How can a small helical protein cover a patch of greasy side chains while accommodating the charges and backbone groups around it? That is the problem at this site on arsenate reductase from Gammaproteobacteria, where a strand and a helix present leucine, methionine, valine and isoleucine beside polar neighbors. Every structure and every effect on binding described here comes from computation, with no experiment behind it.

The target sequence is METMRVLFLCTGNACRSQMAEGWARELAGDIIKIKSAGIEAHGQNTHAINVMNEVGIDISQQESIRINAEMLEWTDLLVTLCDNAEEQCPVISPHTMKLHLPLADPAKFRGTEEEVLAEFQEAREKVRQRVEYVIEQITASVKK

Our starting binder, 66 residues long, is NKGFTPEQLAELEEVAAEFRAAQNRFLEVLRNAGPDEEEKVIQAAGEPIRIFVYHKILYRRFKAQQ

Computed backbone of the complex, before any changes:
């Protein structure tokens, strides 16, 4: 059976979508093909890299990329993780479905170093929940 | 248009419309959810995801018949 292609999209491709790519590769490696992108390319966020490392997932080699037409054509399921990405997403191909699963941007949180770390740890787990459920539903449906 | 028959195109579009309707139902759940209802919201995404998978399987089946 042909592998599903999933793209995680947020505004900057620095935090949420990068963590989503990391979780998806860990949870579904050879079952689905995964990419992440942003409306803009803001570069990777060090806090996002660090909190993923805490759970044994190294995202430091992932690229921060602005979404483009080739990626859109490649995608079967486009998962948007913020309202801006949902609103600003380019026109998708007819074979592509778009699903909106937003969560708050941890990079916008202001606080002490400890509070910022906790915010990123929370975002990491919320991303895991979303990614894990999407993968579970795809996998269960494909087996039929 | 891409080698699909009119009947195949109509069926694909019907399923795509079902996906959009399911997504709208899900987005209403998301919009109305309280701060402690995150798991309920995530689980509500199941319906549009299942329709997406069905659409993809159908698309690939019709493509293979060309």
């Amino acid at each position: 059976m042909e592998t599903m292609r999933v793209l995680f999209l947020c505004t900057g491709n620095a935090c949420r979508s990068q963590m989503a790519e990391g979780w998806a590769r860990e949870l579904a490696g050879d079952i689905i093909k995964i990419k992440s992108a942003g409306i803009e390319a803001h570069g990777q966020n060090t806090h996002a890299i660090n909190v993923m490392n805490e759970v044994g997932i190294d995202i430091s080699q992932q690229e921060s990329i602005r979404i483009n037409a080739e990626m859109l054509e490649w995608t079967d399921l486009l998962v948007t993780l913020c309202d801006n990405a949902e609103e600003q997403c380019p026109v998708i191909s007819p074979h592509t479905m778009k699903l909106h699963l937003p969560l708050a941007d941890p990079a916008k949180f202001r606080g002490t170093e400890e509070e910022v770390l906790a915010e990123f740890q929370e975002a990491r787990e919320k991303v895991r929940q979303r990614v894990e459920y999407v993968i579970e539903q795809i996998t269960a449906s494909v087996k039929k | 248009n891409k080698g699909f028959t009119p009947e195949q195109l109509a069926e694909l579009e019907e399923v795509a419309a079902e996906f959009r309707a399911a997504q709208n139902r899900f987005l209403e759940v998301l919009r109305n959810a309280g701060p402690d209802e995150e798991e309920k919201v995530i689980q509500a995404a199941g319906e549009p995801i299942r329709i997406f998978v069905y659409h993809k399987i159908l698309y690939r089946r019709f493509k293979a018949q060309q």

The binder's first helix lies along the target's strand at M97 to L101. Its second runs from the target's K126 and R130, past V134 and I138, to E2 and D76. Each candidate changes the binder and is compared with the reference, the best design so far.

How does predicted affinity respond to A45→N? It falls sharply. In the binder's second helix, A45 lightly touches the target's L99, L101 and Y133, whereas the asparagine version cannot be placed reliably on the target. A larger, polar group probably fits badly against those leucines.

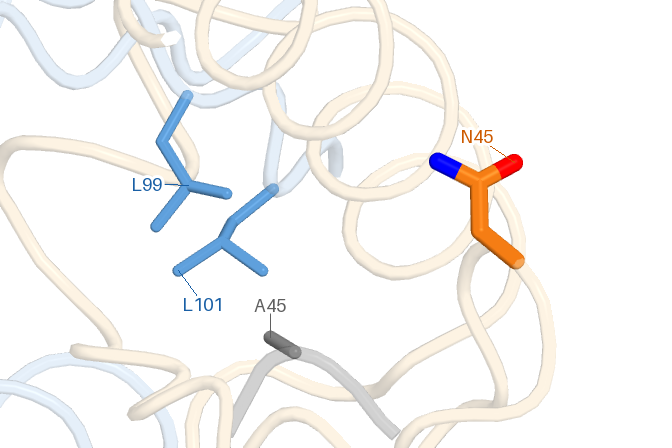
A45→N, overlaid on the earlier pose near target L99 and L101, with the old side chain gray, the new one orange and target residues blue. In every panel, a dashed line is a polar contact in that particular model; the text goes by what most predictions agree on, which may be fewer bonds.

Does Q23→N make a better or a worse predicted binder? A better one. This first-helix glutamine hydrogen-bonds to the backbone of target K98, while the shorter asparagine only brushes K98 and L99. The binder's F26 gains contact with target H100, so the helix may settle more comfortably without the bond. This candidate becomes the reference.

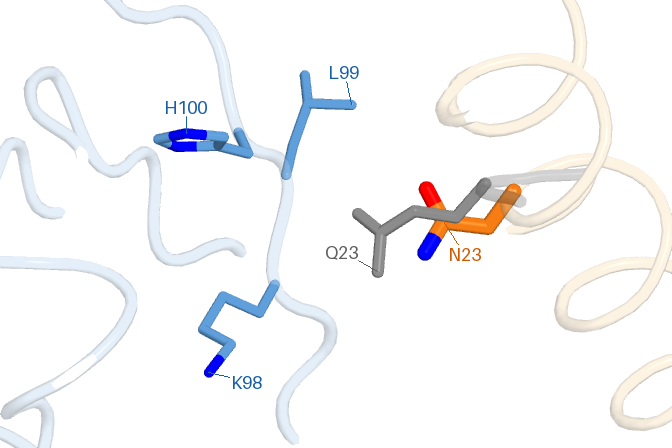
Q23→N beside target K98, L99 and H100.

Is the target predicted to be bound less tightly after Q43→L, G46→S and V53→A? Yes, much less tightly. In the second helix, position 43 loses its contact and backbone hydrogen bond with target Y133, and 46 loses its light touch on Y133 and Q137. V53 rests against target I138, S141 and V142, but alanine hardly reaches S141. The binder's F26 and L30 also lose contacts along H100 to P102. We cannot assign the damage to any one change.

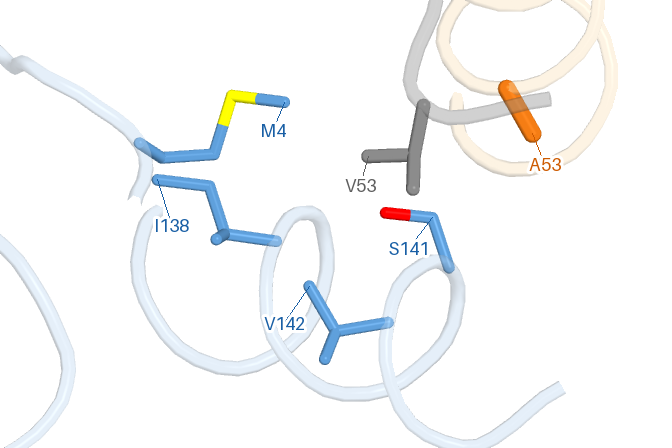
V53→A with target M4, I138, S141 and V142.

Would F19→V make the modelled binding worse or better? Far worse. In the first helix, F19 leans on target M97, and with valine no dependable complex emerges. Shorter reach may matter, as may branching close to the backbone, which helices tend to dislike.

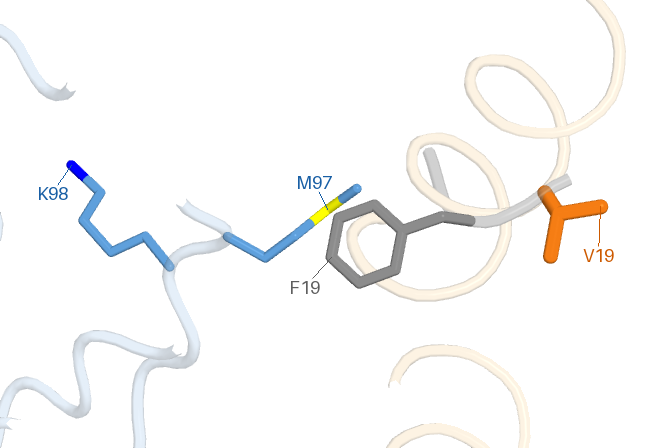
F19→V, overlaid on the earlier pose near target M97 and K98.

Are N23→M, L27→E and E38→D together likely to hurt the predicted interaction? No, they should help. M23 grazes target M97 and K98, and E27 gives up leucine's faint contact with H100. In the second helix, D38 keeps the salt bridge to target R130 but lets go of K126. Elsewhere, the binder's P48, F52 and I57 gain contacts with M97, T96 and E2 respectively, while F26, F52 and R60 lose others. The benefit belongs to the set, and all three changes enter the reference.

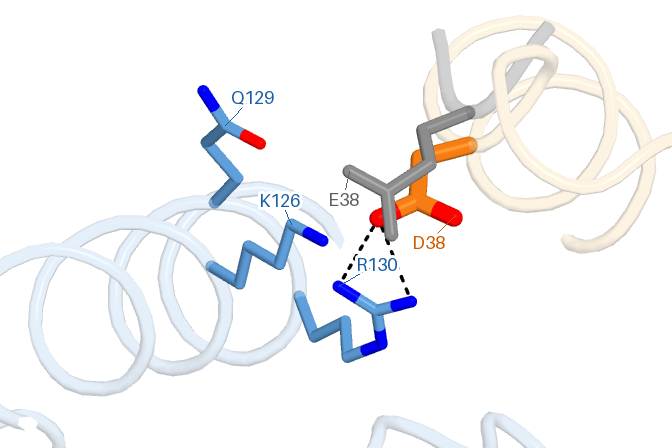
E38→D near target K126, Q129 and R130.

What is the expected affinity change for E14→S? None to speak of. Neither side chain makes lasting contact with the target from this spot in the first helix, so the charge seems dispensable. The reference stands.

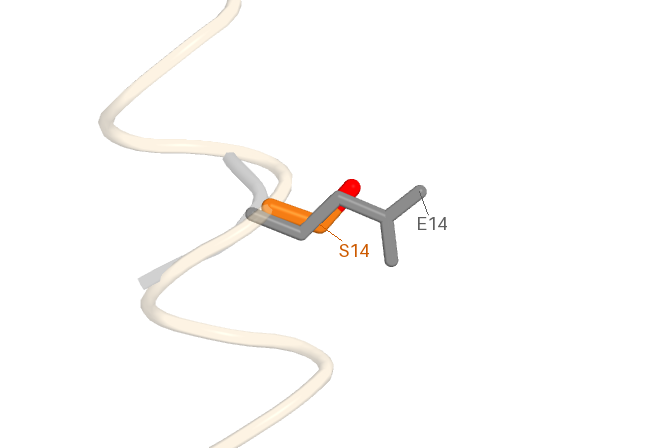
E14→S, with no target residue close enough to be drawn.

What happens to predicted affinity with P48→Y? It falls. This second-helix proline sits against target M97. Tyrosine keeps that contact, reaches L99 and hydrogen-bonds to the K98 backbone, while the binder's F52 loses T96. The bulky ring may disturb the neighboring fit, so added contacts need not mean improvement.

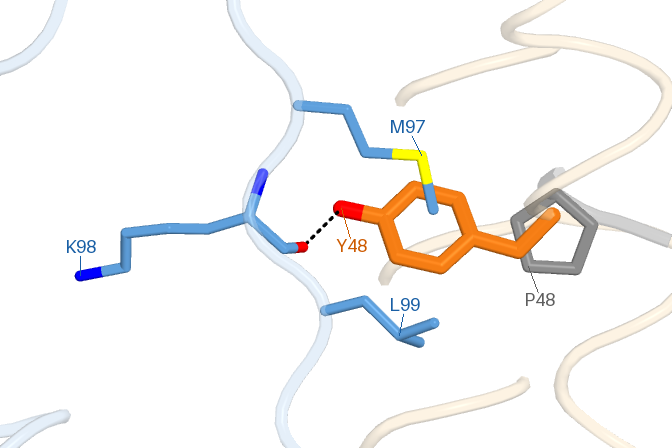
P48→Y with target M97, K98 and L99.

Do N1→H, E27→L and G46→L give a better or a worse binder in the model? A much worse one. Position 1, on the terminal loop, stays clear of the target, and L27 skims target M97 and K98. L46 presses on Y133 and Q137, which glycine only brushed. The whole binder shifts: its R20 meets target P94, H95 and M97, while its F19 loses M97 and its F26 loses L99 and L101. Leucine at 46 may act as a wedge, though it is not tested alone.

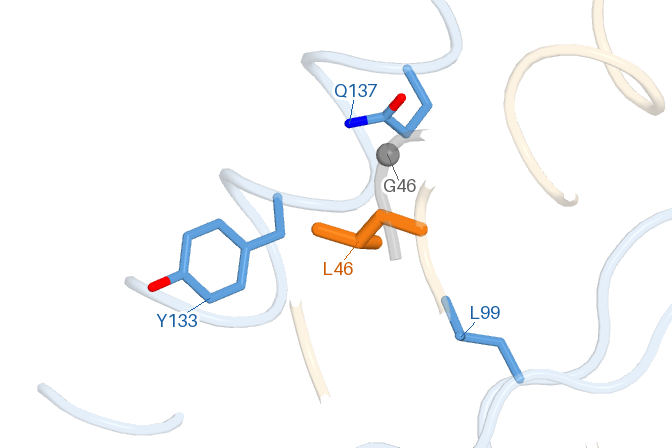
G46→L with target L99, Y133 and Q137.

Should we expect the target to be held less tightly after I49→A? Yes, far less tightly. From the middle of the second helix, I49 nestles among target L99, V134, Q137 and I138. Alanine retains only a slight touch on Q137, probably leaving a hydrophobic hollow unfilled. The binder's P48 and I57 lose contacts too, and gains at M23 and F52 do not compensate.

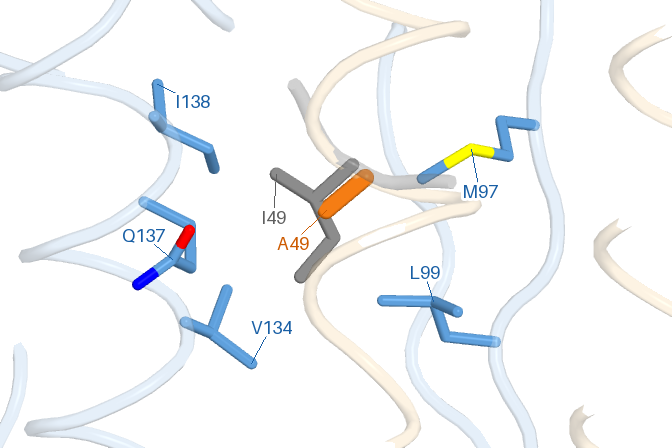
I49→A among target M97, L99, V134, Q137 and I138.

Would A45→F worsen or improve predicted binding? It worsens it greatly. In the reference, A45 fits against target L99, and phenylalanine leaves the binder without a trustworthy placement. Since a polar and a nonpolar replacement both fare badly, lack of room is the likeliest explanation.

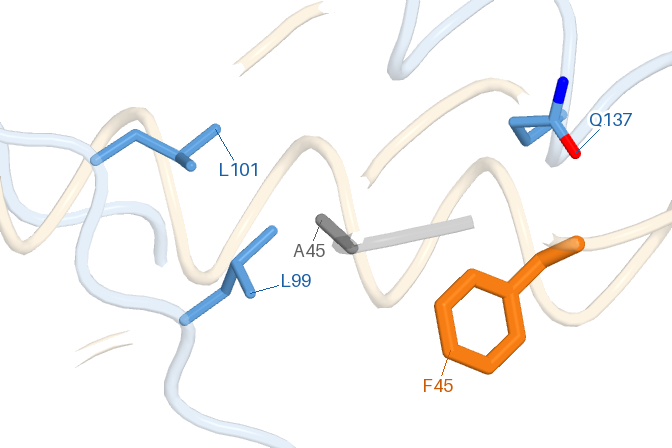
A45→F, overlaid on the earlier pose near target L99, L101 and Q137.

Is R50→S likely to harm the computed interaction? No, it probably stays the same. This second-helix arginine hydrogen-bonds to target Q137, and serine bonds to S141 instead. That exchange may be adequate, even though the binder's I57 and R60 lose contacts near the edge of the site. We keep the reference.

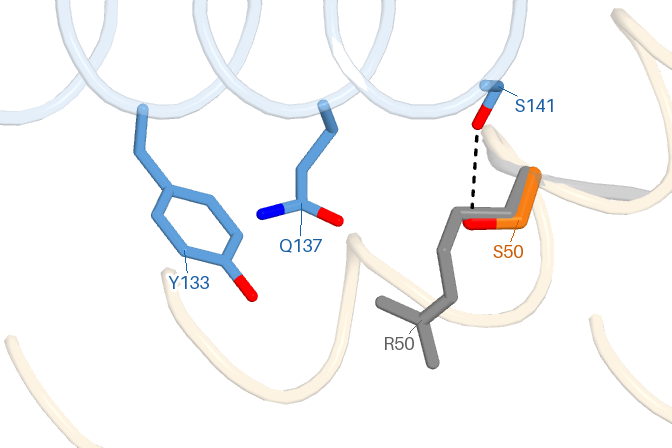
R50→S with target Y133, Q137 and S141.

What affinity change is expected from Q43→R, A45→K and R50→M? A large decrease. In the reference these positions meet target Y133, L99 and Q137 respectively, but the candidate has no reliable bound arrangement. Lysine in the cramped space at 45 is a plausible cause, although the other changes may contribute.

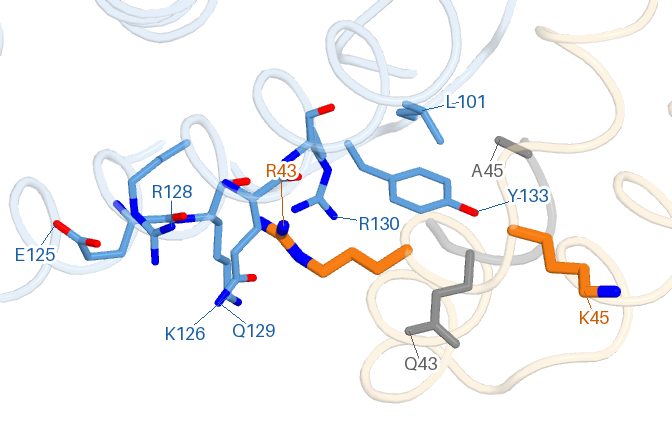
A45→K and Q43→R, overlaid on the earlier pose near target L101, K126, Q129, R130 and Y133.

Where does predicted affinity go with M23→Q? It holds steady. Restoring the original glutamine replaces light contact with target M97 and K98 by the hydrogen bond to the K98 backbone. Again that bond brings no evident advantage, perhaps because it merely replaces bonds to water. Methionine stays.

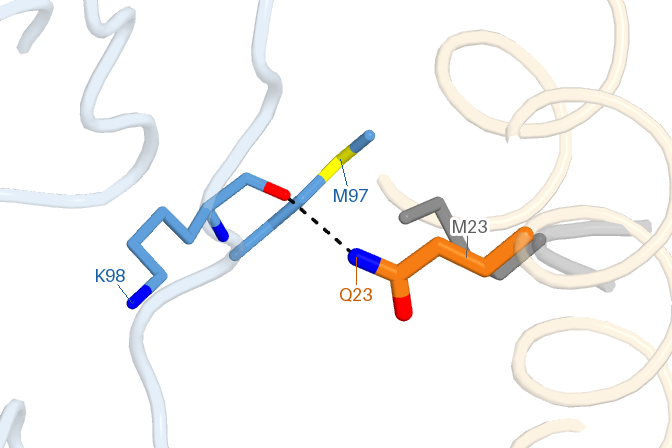
M23→Q beside target M97 and K98.

Does I51→L yield a better or a worse predicted binder? A better one. Neither residue holds a contact with the target, so the interface does not explain the gain. Leucine generally suits helices better than isoleucine and might steady the second helix. This candidate becomes the reference.

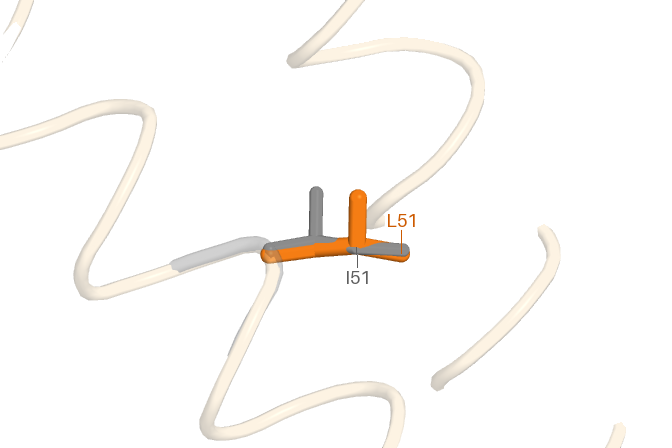
I51→L, with no target residue near enough to be shown.

Will the modelled complex be less tight after I49→V? No, about equally tight. Valine keeps contact with target Q137 while withdrawing from L99 and V134. It presumably still fills enough of the space that alanine leaves empty. The reference keeps isoleucine.

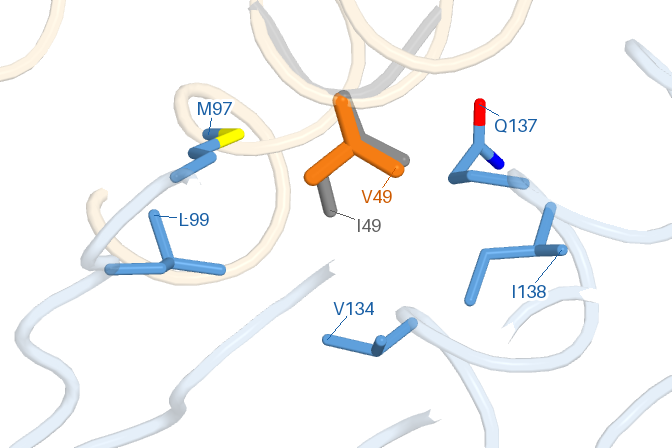
I49→V among target M97, L99, V134, Q137 and I138.

Would F19→K, F52→Y and K56→M make predicted binding worse or better? Neither. K19 leaves target M97, which the binder's M23 now contacts more firmly. In the second helix, Y52 keeps target M4, D76 and M97, drops T96, and hydrogen-bonds to the backbones of D76 and H95. M56 keeps M4 but forfeits the D76 salt bridge and a hydrogen bond to the H95 backbone. Gains may offset losses. Evidently a ring at 19 is not essential in this setting, so valine's result may owe something to its shape. The reference is unchanged.

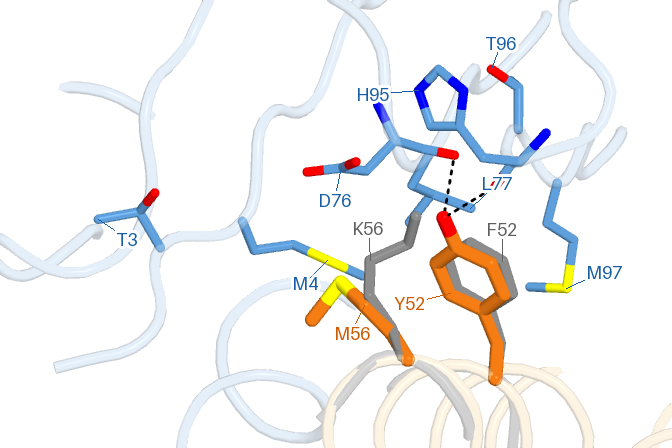
F52→Y and K56→M with target M4, D76, H95, T96 and M97.

The best design overall carries Q23→M, L27→E, E38→D and I51→L. It is predicted to bind far better than the start, with a confidently modelled interface.

Its sequence is NKGFTPEQLAELEEVAAEFRAAMNRFEEVLRNAGPDEDEKVIQAAGEPIRLFVYHKILYRRFKAQQ

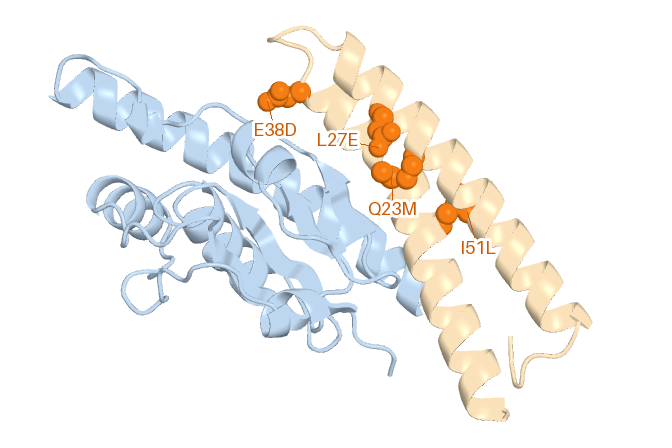
The final complex, with the target pale blue, the binder pale orange and side chains that differ from the start as orange spheres.

So what does this target want? The predictions favor a closely fitted hydrophobic center: isoleucine or valine at binder position 49, facing target L99 and V134, with a small alanine at 45 and proline rather than tyrosine at 48. Around it, the best model sets the binder's F19, F26 and L30 along target M97 to P102, I42 and Q43 against Y133, an aromatic residue at 52 by M4 and M97, and V53 against I138. At the ends, the binder's D38 pairs with target R130, and its K56 and R60 with D76, though these bridges are never tested in isolation. Leucine is favored at 51, while 14, 23 and 50 allow some variety.

The predictions argue against enlarging 45, cutting 49 down to alanine and placing valine at 19. Glycine is the safer choice at 46, although that evidence comes only from combined changes. Across this site, they favor a snug fit over extra bulk or an extra hydrogen bond.